# Optimizing an antibody Fv against an LprI N-terminal domain-containing protein

The target is a lysozyme inhibitor LprI N-terminal domain-containing protein from Acetobacter, and the binder is an antibody Fv made of VH and VL. Every structure and binding effect described here is computed, not measured, so whether any of these designs really binds is unknown. Residues are numbered sequentially along each chain.

Target sequence: MSAILEDRPASFPGLATSHNHPAAISSRIGLLRAQNEILLQHAEALERYREACAASENPEGASAWHRLANLARNEAHWFSFRADVLEDSAKHILEPKKCA

Starting design: VH: EVQLVQSGAEVKKPGASVKVSCKASGYTSTGASMHWVRQAPGQGLEWMGRITLNNGNTNYAQKFQGRVTMTRDTSISTAYMELSRLRSDDTAVYYCARGNLIYWGQGTLVTVSS VL: QSVLTQPPSVSEAPRQRVTISCSGSSSNIGDNAVHWYQQLPGKAPKLLIYYNDKRRAGVSDRFSGSKSGTSASLAISGLQSEDEADYYCAAYDYILNEDVFGGGTKLTVL

Computed backbone of the complex, before any changes:
Amino acid sequence: MSAILEDRPASFPGLATSHNHPAAISSRIGLLRAQNEILLQHAEALERYREACAASENPEGASAWHRLANLARNEAHWFSFRADVLEDSAKHILEPKKCA
Amino acid sequence: EVQLVQSGAEVKKPGASVKVSCKASGYTSTGASMHWVRQAPGQGLEWMGRITLNNGNTNYAQKFQGRVTMTRDTSISTAYMELSRLRSDDTAVYYCARGNLIYWGQGTLVTVSS
Amino acid sequence: QSVLTQPPSVSEAPRQRVTISCSGSSSNIGDNAVHWYQQLPGKAPKLLIYYNDKRRAGVSDRFSGSKSGTSASLAISGLQSEDEADYYCAAYDYILNEDVFGGGTKLTVL
């Protein structure tokens, strides 16, 4: 019994690794998008603390919580961006190939 | 291959609203956002906002807050941008773009004239 | 009115090299990646460079990007007539919570 010499499609130079499998790439994209969602939820929670400070006439506290919410949204943006770039760079692997 | 196809050109009068559609085809995930960017004639690109496709959450540029509404219908892979209370300086080509501005639609010319 | 500042135009002879600058602030270019778009006449913008210096698949190695501090640069070597286009830098601004563009730079190949 002999294995097929190449069980993966052609790849870019320097990109061939075991984690180029479609399922592995999809899992990495899914993780990045989950991290984005968690950070956006965290930013919303931080905005609730901002609201509490505003209701208590504490503008310095409100400003501090708003700044932390902005930083959480910045990190969320990085995870969303990484997910989108990985998806674009790997789309040839993620799309099912047609039988020839 | 991801393709974004937008609805056709529109001519509107001041005070009206316009709703532009953007239909996606090819491999796309519902976790990505659809962005809207406009370009007035002879001018640069202006980011209007985005909608996260899986949950409908929106983020609008401050300039358009109160006049723009972004929606989506995931069953037909289509996003929408509606701009209300149009004025002549809203004349522009309106683009949809997906995946943090990686894939772009062909643009929709909206002309606002009295 | 653009948040990022670009020269309105640049020009250079064929086969030469040109650079296009983009200037921002700590909340955009300082903390976030810069992306570069080419817009050919009558066409939608096309992503060329992402994450400061990475070329999108299919983009010629004549295009390169760099970032330092709150400024970025797009370089185009071996200029060809088909490079005539408008070029935009873009970045996320985390204080505005918006994507922001430069005003655009028109490249003319003389």

In the starting model, the Fv sits on helical target surface. VH covers an acidic stretch: Asn100 hydrogen-bonds to target Asp84, Tyr103 to Asp88, and Tyr27 and Ser29 to Glu87. VL lies over more aromatic ground. Its Asn32 hydrogen-bonds to target Asn74 and Trp78, His35 and Tyr50 pack on Phe81, Tyr92 and Tyr94 line the helix from Asn70 to His77, and Arg56 forms a salt bridge with Asp88. This design is the first incumbent. Each variant below is built on the incumbent of its moment and compared with it.

## 1. VH p.Tyr27His, p.Gly99Lys, p.Ile102His

Tyr27, in CDR-H1, hydrogen-bonds to target Glu87 and packs against Glu87, Leu94 and Glu95. In CDR-H3, Gly99 only grazes Asp84, while Ile102 packs on Asp84 and Asp88. With all three mutations, the modelled interface deteriorates sharply, and the incumbent stays. The binder has no reliable predicted position, so new contacts cannot be read, and the contacts do not show which mutation is to blame.

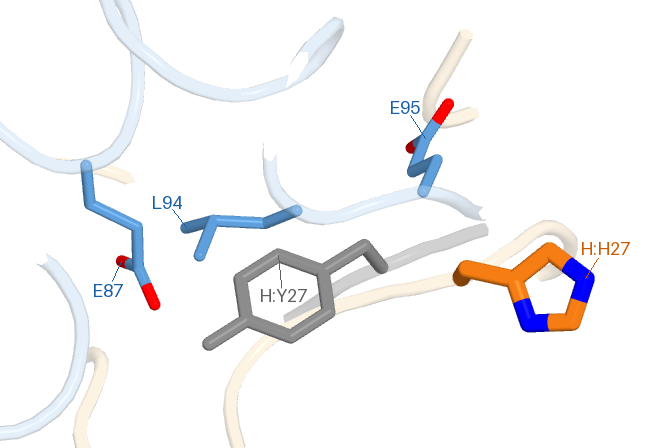
VH p.Tyr27His near target Glu87, Leu94 and Glu95, with the old side chain in gray, the new one in orange and the target's residues in blue. The close-ups each come from a single predicted structure, whose polar contacts are dashed; the discussion ignores those that don't recur across predictions.

## 2. VL p.Asn32Leu, p.Tyr94Leu, p.Asn97Trp

Asn32, in CDR-L1, hydrogen-bonds to target Asn74 and Trp78. In CDR-L3, Tyr94 packs on Asn70, Leu71 and Asn74, and Asn97 brushes Arg73. This variant is much less likely to bind, by the model, and is dropped. Its placement is too uncertain to yield contacts. Leucine cannot make the hydrogen bonds of Asn32, which may contribute, but the three mutations are not separated.

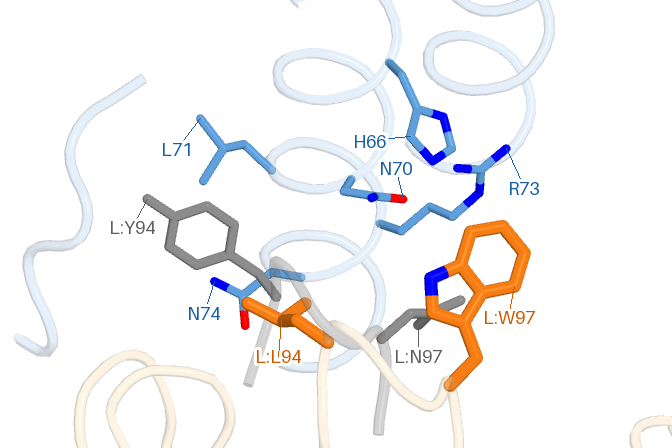
VL p.Tyr94Leu and p.Asn97Trp, with target His66, Asn70, Leu71, Arg73 and Asn74.

## 3. VL p.His35Trp, p.Tyr92Leu, p.Tyr94Glu

His35 packs on target Phe81, Tyr92 on Asn74 and His77, and Tyr94 on Asn70, Leu71 and Asn74. Changed together, they leave predicted binding greatly reduced, and the starting design remains the incumbent. The model offers no dependable new contacts. Two aromatic side chains are gone from the same helix, a plausible loss of packing, though the p.His35Trp mutation could matter as well.

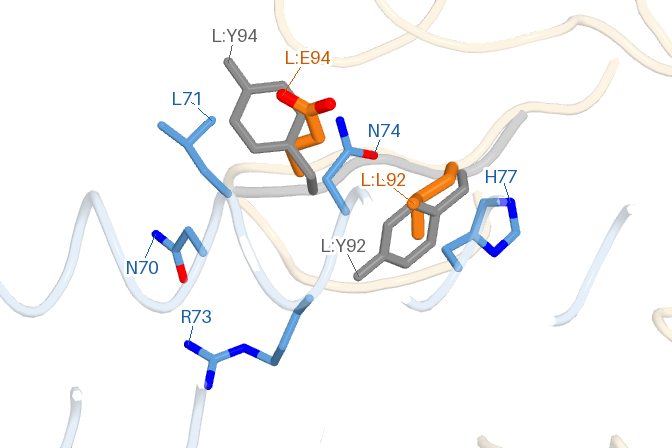
VL p.Tyr94Glu and p.Tyr92Leu, laid onto the earlier design's pose, with target Asn70, Leu71, Arg73, Asn74 and His77.

## 4. VH p.Ile102Glu

This single mutation replaces Ile102, which packs on target Asp84 and Asp88 from CDR-H3. The variant is predicted to bind far more weakly, so Ile102 is kept. No trustworthy pose emerges. The likely reason is charge: glutamate brings a negative side chain towards two negative aspartates.

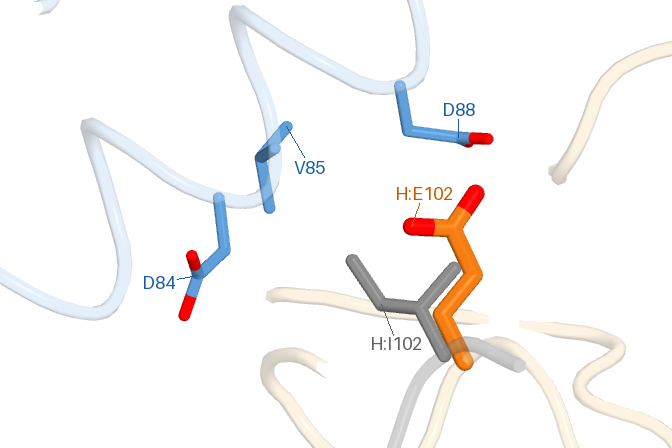
VH p.Ile102Glu, laid onto the earlier design's pose, with target Asp84, Val85 and Asp88.

## 5. VH p.Asn100Tyr, p.Tyr103Arg; VL p.Ala33Leu

Asn100 packs on target Phe81 and Asp84 and hydrogen-bonds to Asp84 through both backbone and side chain. Tyr103 packs on and hydrogen-bonds to Asp88, and VL Ala33 packs on Trp78. The combination is predicted to weaken binding, and the incumbent is unchanged. Tyr100 now packs on His77 and Phe81 but keeps only its backbone hydrogen bond to Asp84. Arg103 gains a salt bridge with Asp88 while lying close to Lys91, and Leu33 still packs on Trp78. Like charges at Lys91 may offset the salt bridge, but the effects cannot be divided.

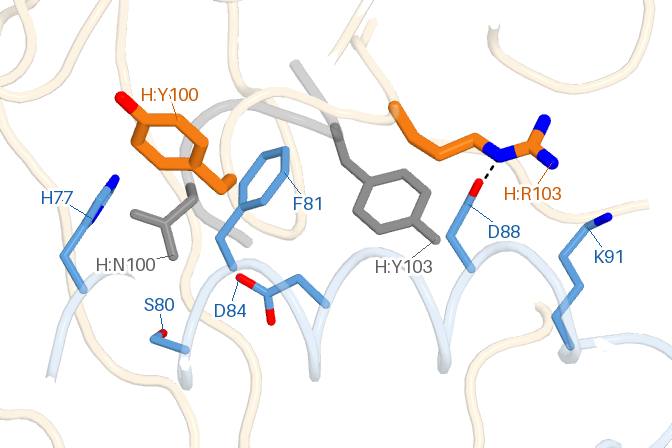
VH p.Asn100Tyr and p.Tyr103Arg, with target His77, Ser80, Phe81, Asp84, Asp88 and Lys91.

## 6. VH p.Ala32Phe; VL p.Asn32Phe, p.Asn97Gln

VH Ala32 skims target Arg33 and Asp84. VL Asn32 holds hydrogen bonds to Asn74 and Trp78, and VL Asn97 sits at the edge of Arg73. By the model, this variant is much less likely to bind, and it is not carried forward. The new residues cannot be placed with confidence. Phenylalanine at VL position 32, like leucine before it, cannot replace the hydrogen bonds of asparagine, but here too other mutations come with it.

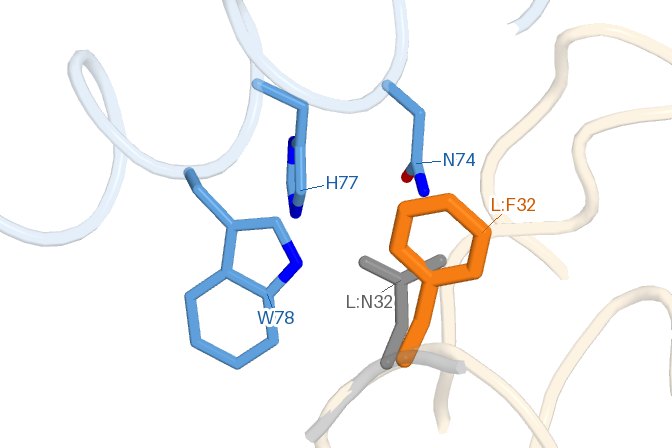
VL p.Asn32Phe, laid onto the earlier design's pose, with target Asn74, His77 and Trp78.

## 7. VH p.Gly31Leu

Gly31, in CDR-H1, comes only just within reach of target Arg33. Swapping it for leucine alone reduces predicted binding, so the glycine stays. Leu31 does pack on Arg33, but VL Tyr94 loses its packing on Leu71. The added bulk may disturb the fit elsewhere.

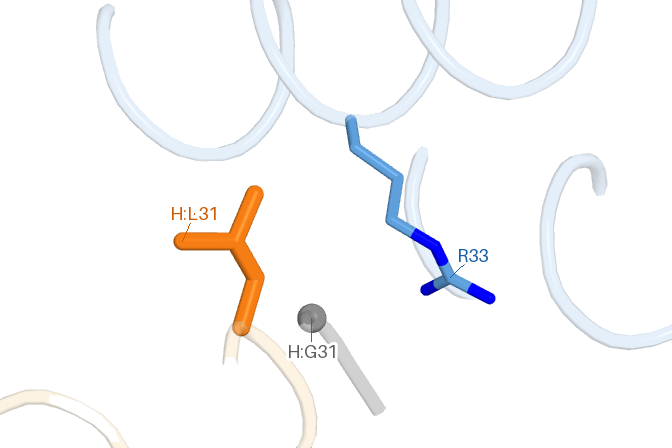
VH p.Gly31Leu, with target Arg33.

## 8. VH p.Gly31Ser; VL p.Tyr50His, p.Tyr92Gln

Gly31 makes slight contact with target Arg33. Tyr50, a VL framework residue, packs on Phe81 and Val85, and Tyr92 packs on Asn74 and His77. The modelled interface deteriorates badly, leaving the incumbent in place. Its new contacts are unresolved. Tyr92Gln removes an aromatic ring and Tyr50His exchanges one for a smaller, more polar ring, so weaker packing is a reasonable guess.

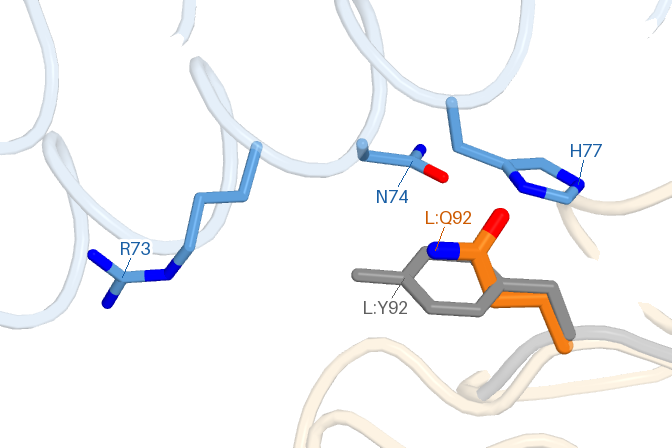
VL p.Tyr92Gln, laid onto the earlier design's pose, with target Arg73, Asn74 and His77.

## 9. VH p.Gly31Arg

Here Gly31, with its marginal contact to target Arg33, becomes arginine and nothing else changes. The variant is predicted to bind more weakly than the incumbent, which is retained. Arg31 packs on and forms a salt bridge with Glu37, yet the whole pose shifts: Tyr27 no longer packs on Glu95, and Ser29 loses its hydrogen bond to Glu87. As with leucine, a large side chain in place of glycine probably upsets the fit.

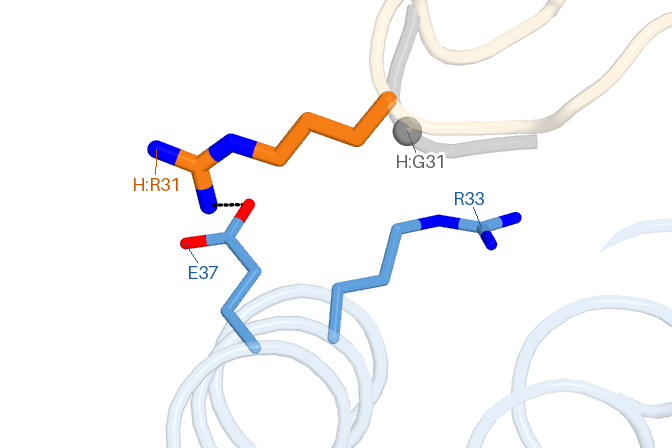
VH p.Gly31Arg, with target Arg33 and Glu37.

## 10. VH p.Gly31Arg, p.Ala32Ser; VL p.Arg56Leu

Gly31 and Ala32 both lie at the margin of target Arg33, and Ala32 also touches Asp84 lightly. VL Arg56 makes a salt bridge with Asp88, although Lys91 is close by. Predicted binding is heavily reduced, and the incumbent stands. No confident contacts are available. The loss is larger than with p.Gly31Arg alone, and leucine's inability to pair with Asp88 may explain part of it, though p.Ala32Ser is also present.

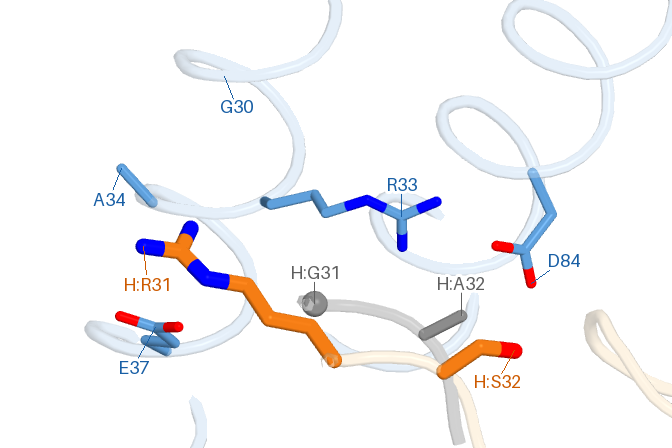
VH p.Gly31Arg and p.Ala32Ser, with target Gly30, Arg33, Ala34, Glu37 and Asp84.

## 11. VH p.Ala32Ser, p.Gly99His, p.Asn100Ser

Ala32 barely reaches target Arg33 and Asp84, and Gly99 barely reaches Asp84. Asn100 packs on Phe81 and Asp84 and hydrogen-bonds to Asp84 through backbone and side chain. This variant is predicted to bind more tightly, and it becomes the incumbent. His99 now packs on Asp84 and Glu87 and hydrogen-bonds to Glu87. Ser100 keeps both kinds of hydrogen bond to Asp84, and Ser32 stays peripheral. Ile102 loses packing on Asp84, and VL Tyr50 on Phe81. A polar histidine beside acidic residues is a likely gain, but the three mutations arrive together.

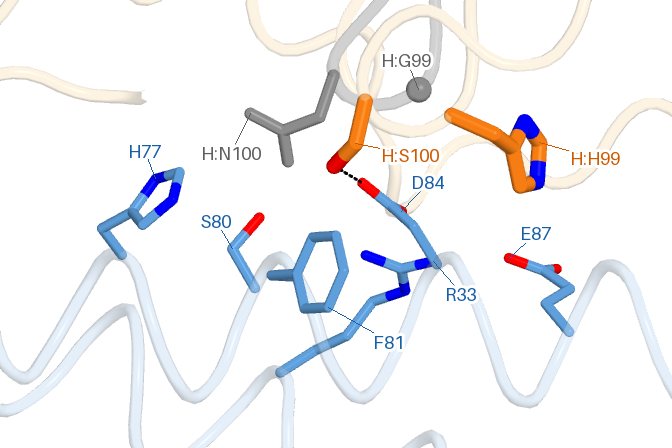
VH p.Asn100Ser and p.Gly99His, with target Arg33, His77, Ser80, Phe81, Asp84 and Glu87.

## 12. VH p.Ser29Lys; VL p.Tyr92Ser, p.Asn97Trp

In the new incumbent, Ser29 hydrogen-bonds to target Glu87, Tyr92 packs on His77, and Asn97 packs on Arg73. Altering all three is predicted to weaken binding severely, and none is adopted. The model cannot settle the altered interface. Serine offers far less surface than tyrosine for packing on His77, which may contribute without accounting for everything.

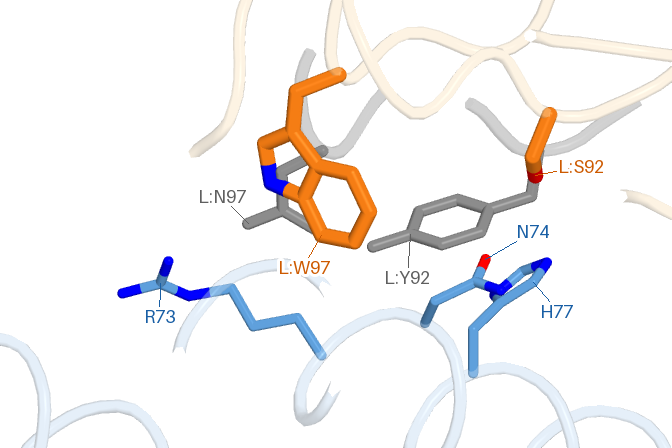
VL p.Tyr92Ser and p.Asn97Trp, with target Arg73, Asn74 and His77.

## 13. VL p.Tyr50Arg

Tyr50 packs on target Val85 in the incumbent, and this is the only residue altered. The result is a large fall in predicted binding, so the tyrosine stays. A reliable pose is lacking. Arginine gives up an aromatic ring for a charged chain beside nonpolar Val85, a likely mismatch.

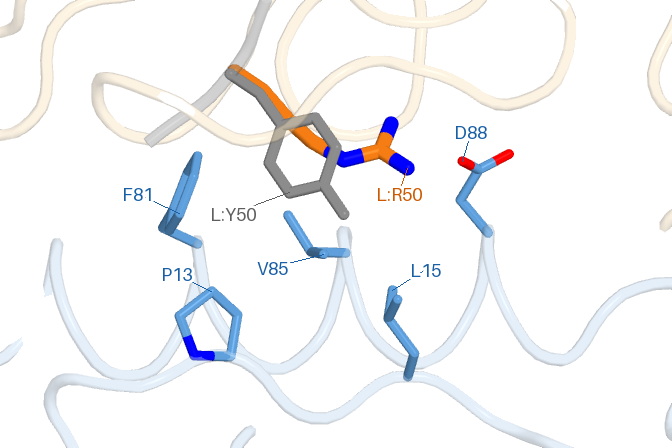
VL p.Tyr50Arg, laid onto the earlier design's pose, with target Pro13, Leu15, Phe81, Val85 and Asp88.

## 14. VH p.Ser100Gly; VL p.Tyr50Phe, p.Tyr92Arg

Ser100 packs on target Asp84 and hydrogen-bonds to it through backbone and side chain. Tyr50 packs on Val85, and Tyr92 on His77. The variant is less likely to bind, by the model, and the incumbent holds. Gly100 retains only the backbone hydrogen bond. Phe50 packs on Phe12, Phe81 and Val85, while Arg92 packs on Asn74 and His77 and hydrogen-bonds to Asn74. VH Tyr27 loses its hydrogen bond to Glu87, and VL Tyr94 its packing on Asn70. Losing the polar side chain at position 100 is one candidate cause, not an isolated one.

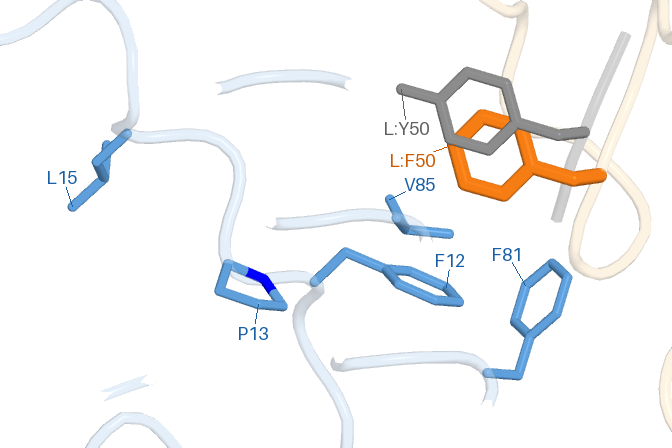
VL p.Tyr50Phe, with target Phe12, Pro13, Leu15, Phe81 and Val85.

## 15. VL p.Asp99His

Asp99, in CDR-L3, makes only faint contact with target His77. Predicted binding is essentially unchanged by this mutation, and the incumbent is kept. His99 touches His77 just as lightly, which fits a position that contributes little.

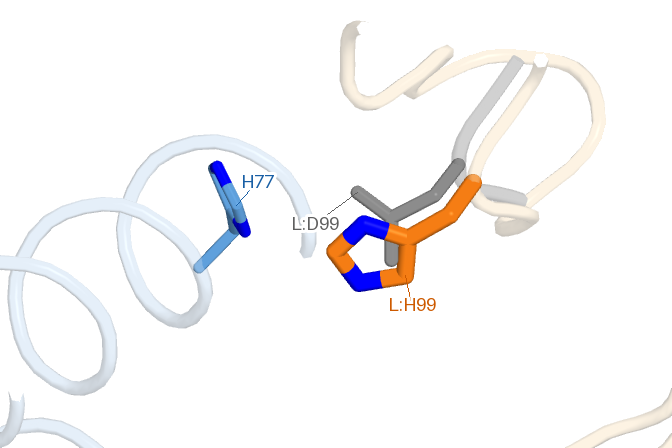
VL p.Asp99His, with target His77.

## 16. VL p.Asn32Gln

Asn32 hydrogen-bonds to target Asn74 and Trp78. Lengthening it to glutamine leaves the prediction about level with the incumbent, so asparagine is retained. Gln32 hydrogen-bonds to Asn74, including its backbone, and packs on Trp78. Nearby, Asp31 gains a backbone hydrogen bond to Trp78, and Tyr50 packs on Phe81. Glutamine has the same polar amide group, which probably explains the tolerance.

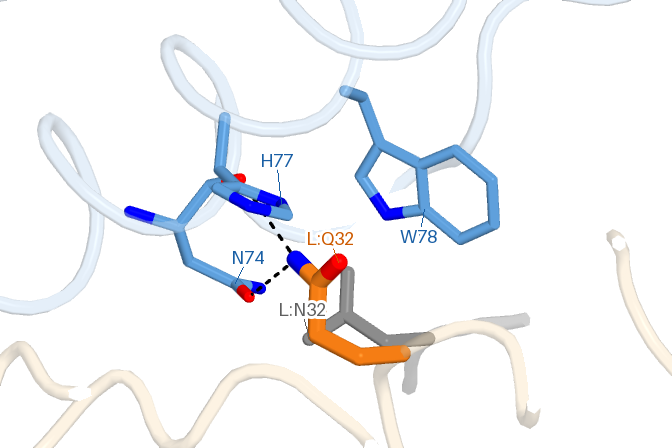
VL p.Asn32Gln, with target Asn74, His77 and Trp78.

## 17. VL p.Asp31Gln

Asp31, in CDR-L1, hydrogen-bonds to target Asn74. Replacing it alone improves the modelled interface, and this variant is the new incumbent. Gln31 has only light contact with Leu5, Asn74 and Trp78, and Lys54 stops packing on Phe12. The contacts therefore do not explain the gain.

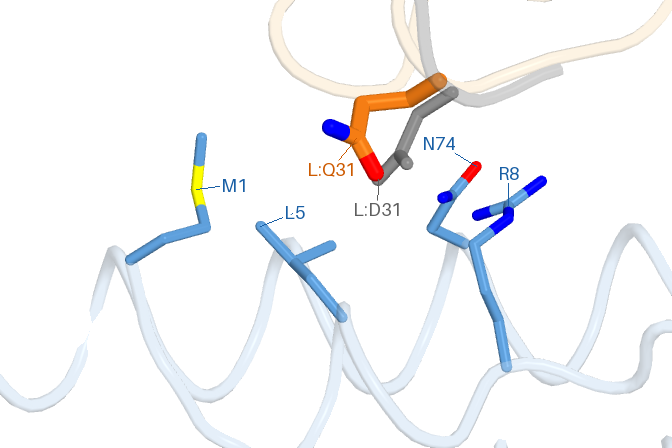
VL p.Asp31Gln, with target Met1, Leu5, Arg8 and Asn74.

## 18. VH p.Tyr27Arg, p.Ser32Asn; VL p.His35Arg

Tyr27 packs on target Glu87, Leu94 and Glu95, Ser32 lies just beside Arg33 and Asp84, and VL His35 packs on Phe81. Together, these mutations are predicted to strengthen binding, and the variant replaces the incumbent. Arg27 packs only on Leu94, Asn32 remains peripheral, and Arg35 still packs on Phe81. Ile102 regains packing on Asp84, Gln31 gains a backbone hydrogen bond to Trp78, and VL Ala33 packs on Phe81. A positive charge at position 27 may suit the acidic surroundings, although no salt bridge appears and the mutations are not separated.

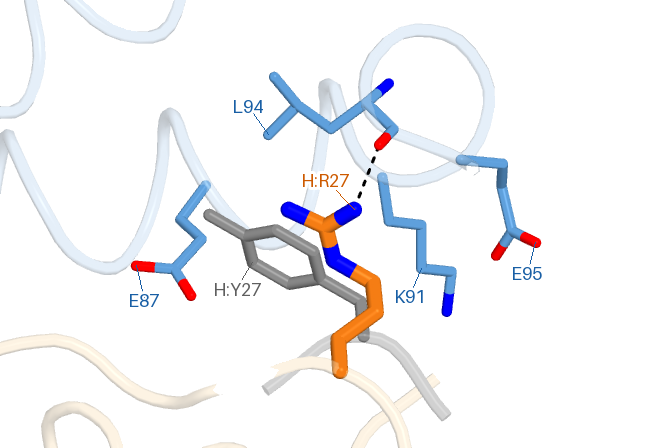
VH p.Tyr27Arg, with target Glu87, Lys91, Leu94 and Glu95.

## The final design

The last variant is the best overall, and the model rates it far more likely to bind than the starting design. It carries VH p.Tyr27Arg, p.Ala32Asn, p.Gly99His and p.Asn100Ser, with VL p.Asp31Gln and p.His35Arg.

Final design: VH: EVQLVQSGAEVKKPGASVKVSCKASGRTSTGNSMHWVRQAPGQGLEWMGRITLNNGNTNYAQKFQGRVTMTRDTSISTAYMELSRLRSDDTAVYYCARHSLIYWGQGTLVTVSS VL: QSVLTQPPSVSEAPRQRVTISCSGSSSNIGQNAVRWYQQLPGKAPKLLIYYNDKRRAGVSDRFSGSKSGTSASLAISGLQSEDEADYYCAAYDYILNEDVFGGGTKLTVL

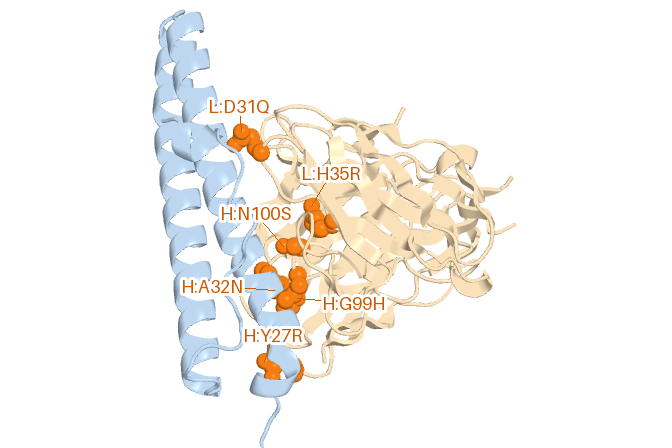
The whole final complex, with the target in pale blue, the binder in pale orange and the side chains that differ from the start shown as orange spheres.

## What this target wants from a binder

The predictions favor a VH that meets the acidic patch of Asp84, Glu87 and Asp88 with polar, uncharged or positively charged groups. In CDR-H3, a small polar residue at position 100 keeps its hydrogen bonds to Asp84, and histidine at 99 reaches Glu87. Tyr103 serves Asp88. Ile102 is best left nonpolar: glutamate there is harmful by itself. Gly31 is best left small, since leucine and arginine each lower the prediction alone.

On VL, position 32 favors a polar amide, with asparagine and glutamine about equal; leucine and phenylalanine appear only in failing combinations. Gln31 is favored over aspartate for reasons the contacts do not reveal. Tyr50 should not become arginine, while the evidence on histidine and phenylalanine is mixed with other mutations. Tyr92 and Tyr94 supply aromatic packing along the helix from Asn70 to His77, and every variant that replaces either scores lower, though never in isolation. Arg56 is worth keeping for its salt bridge with Asp88, with the same reservation. Arginine is accepted at VH 27 and VL 35 in the final combination, but their separate contributions remain unknown.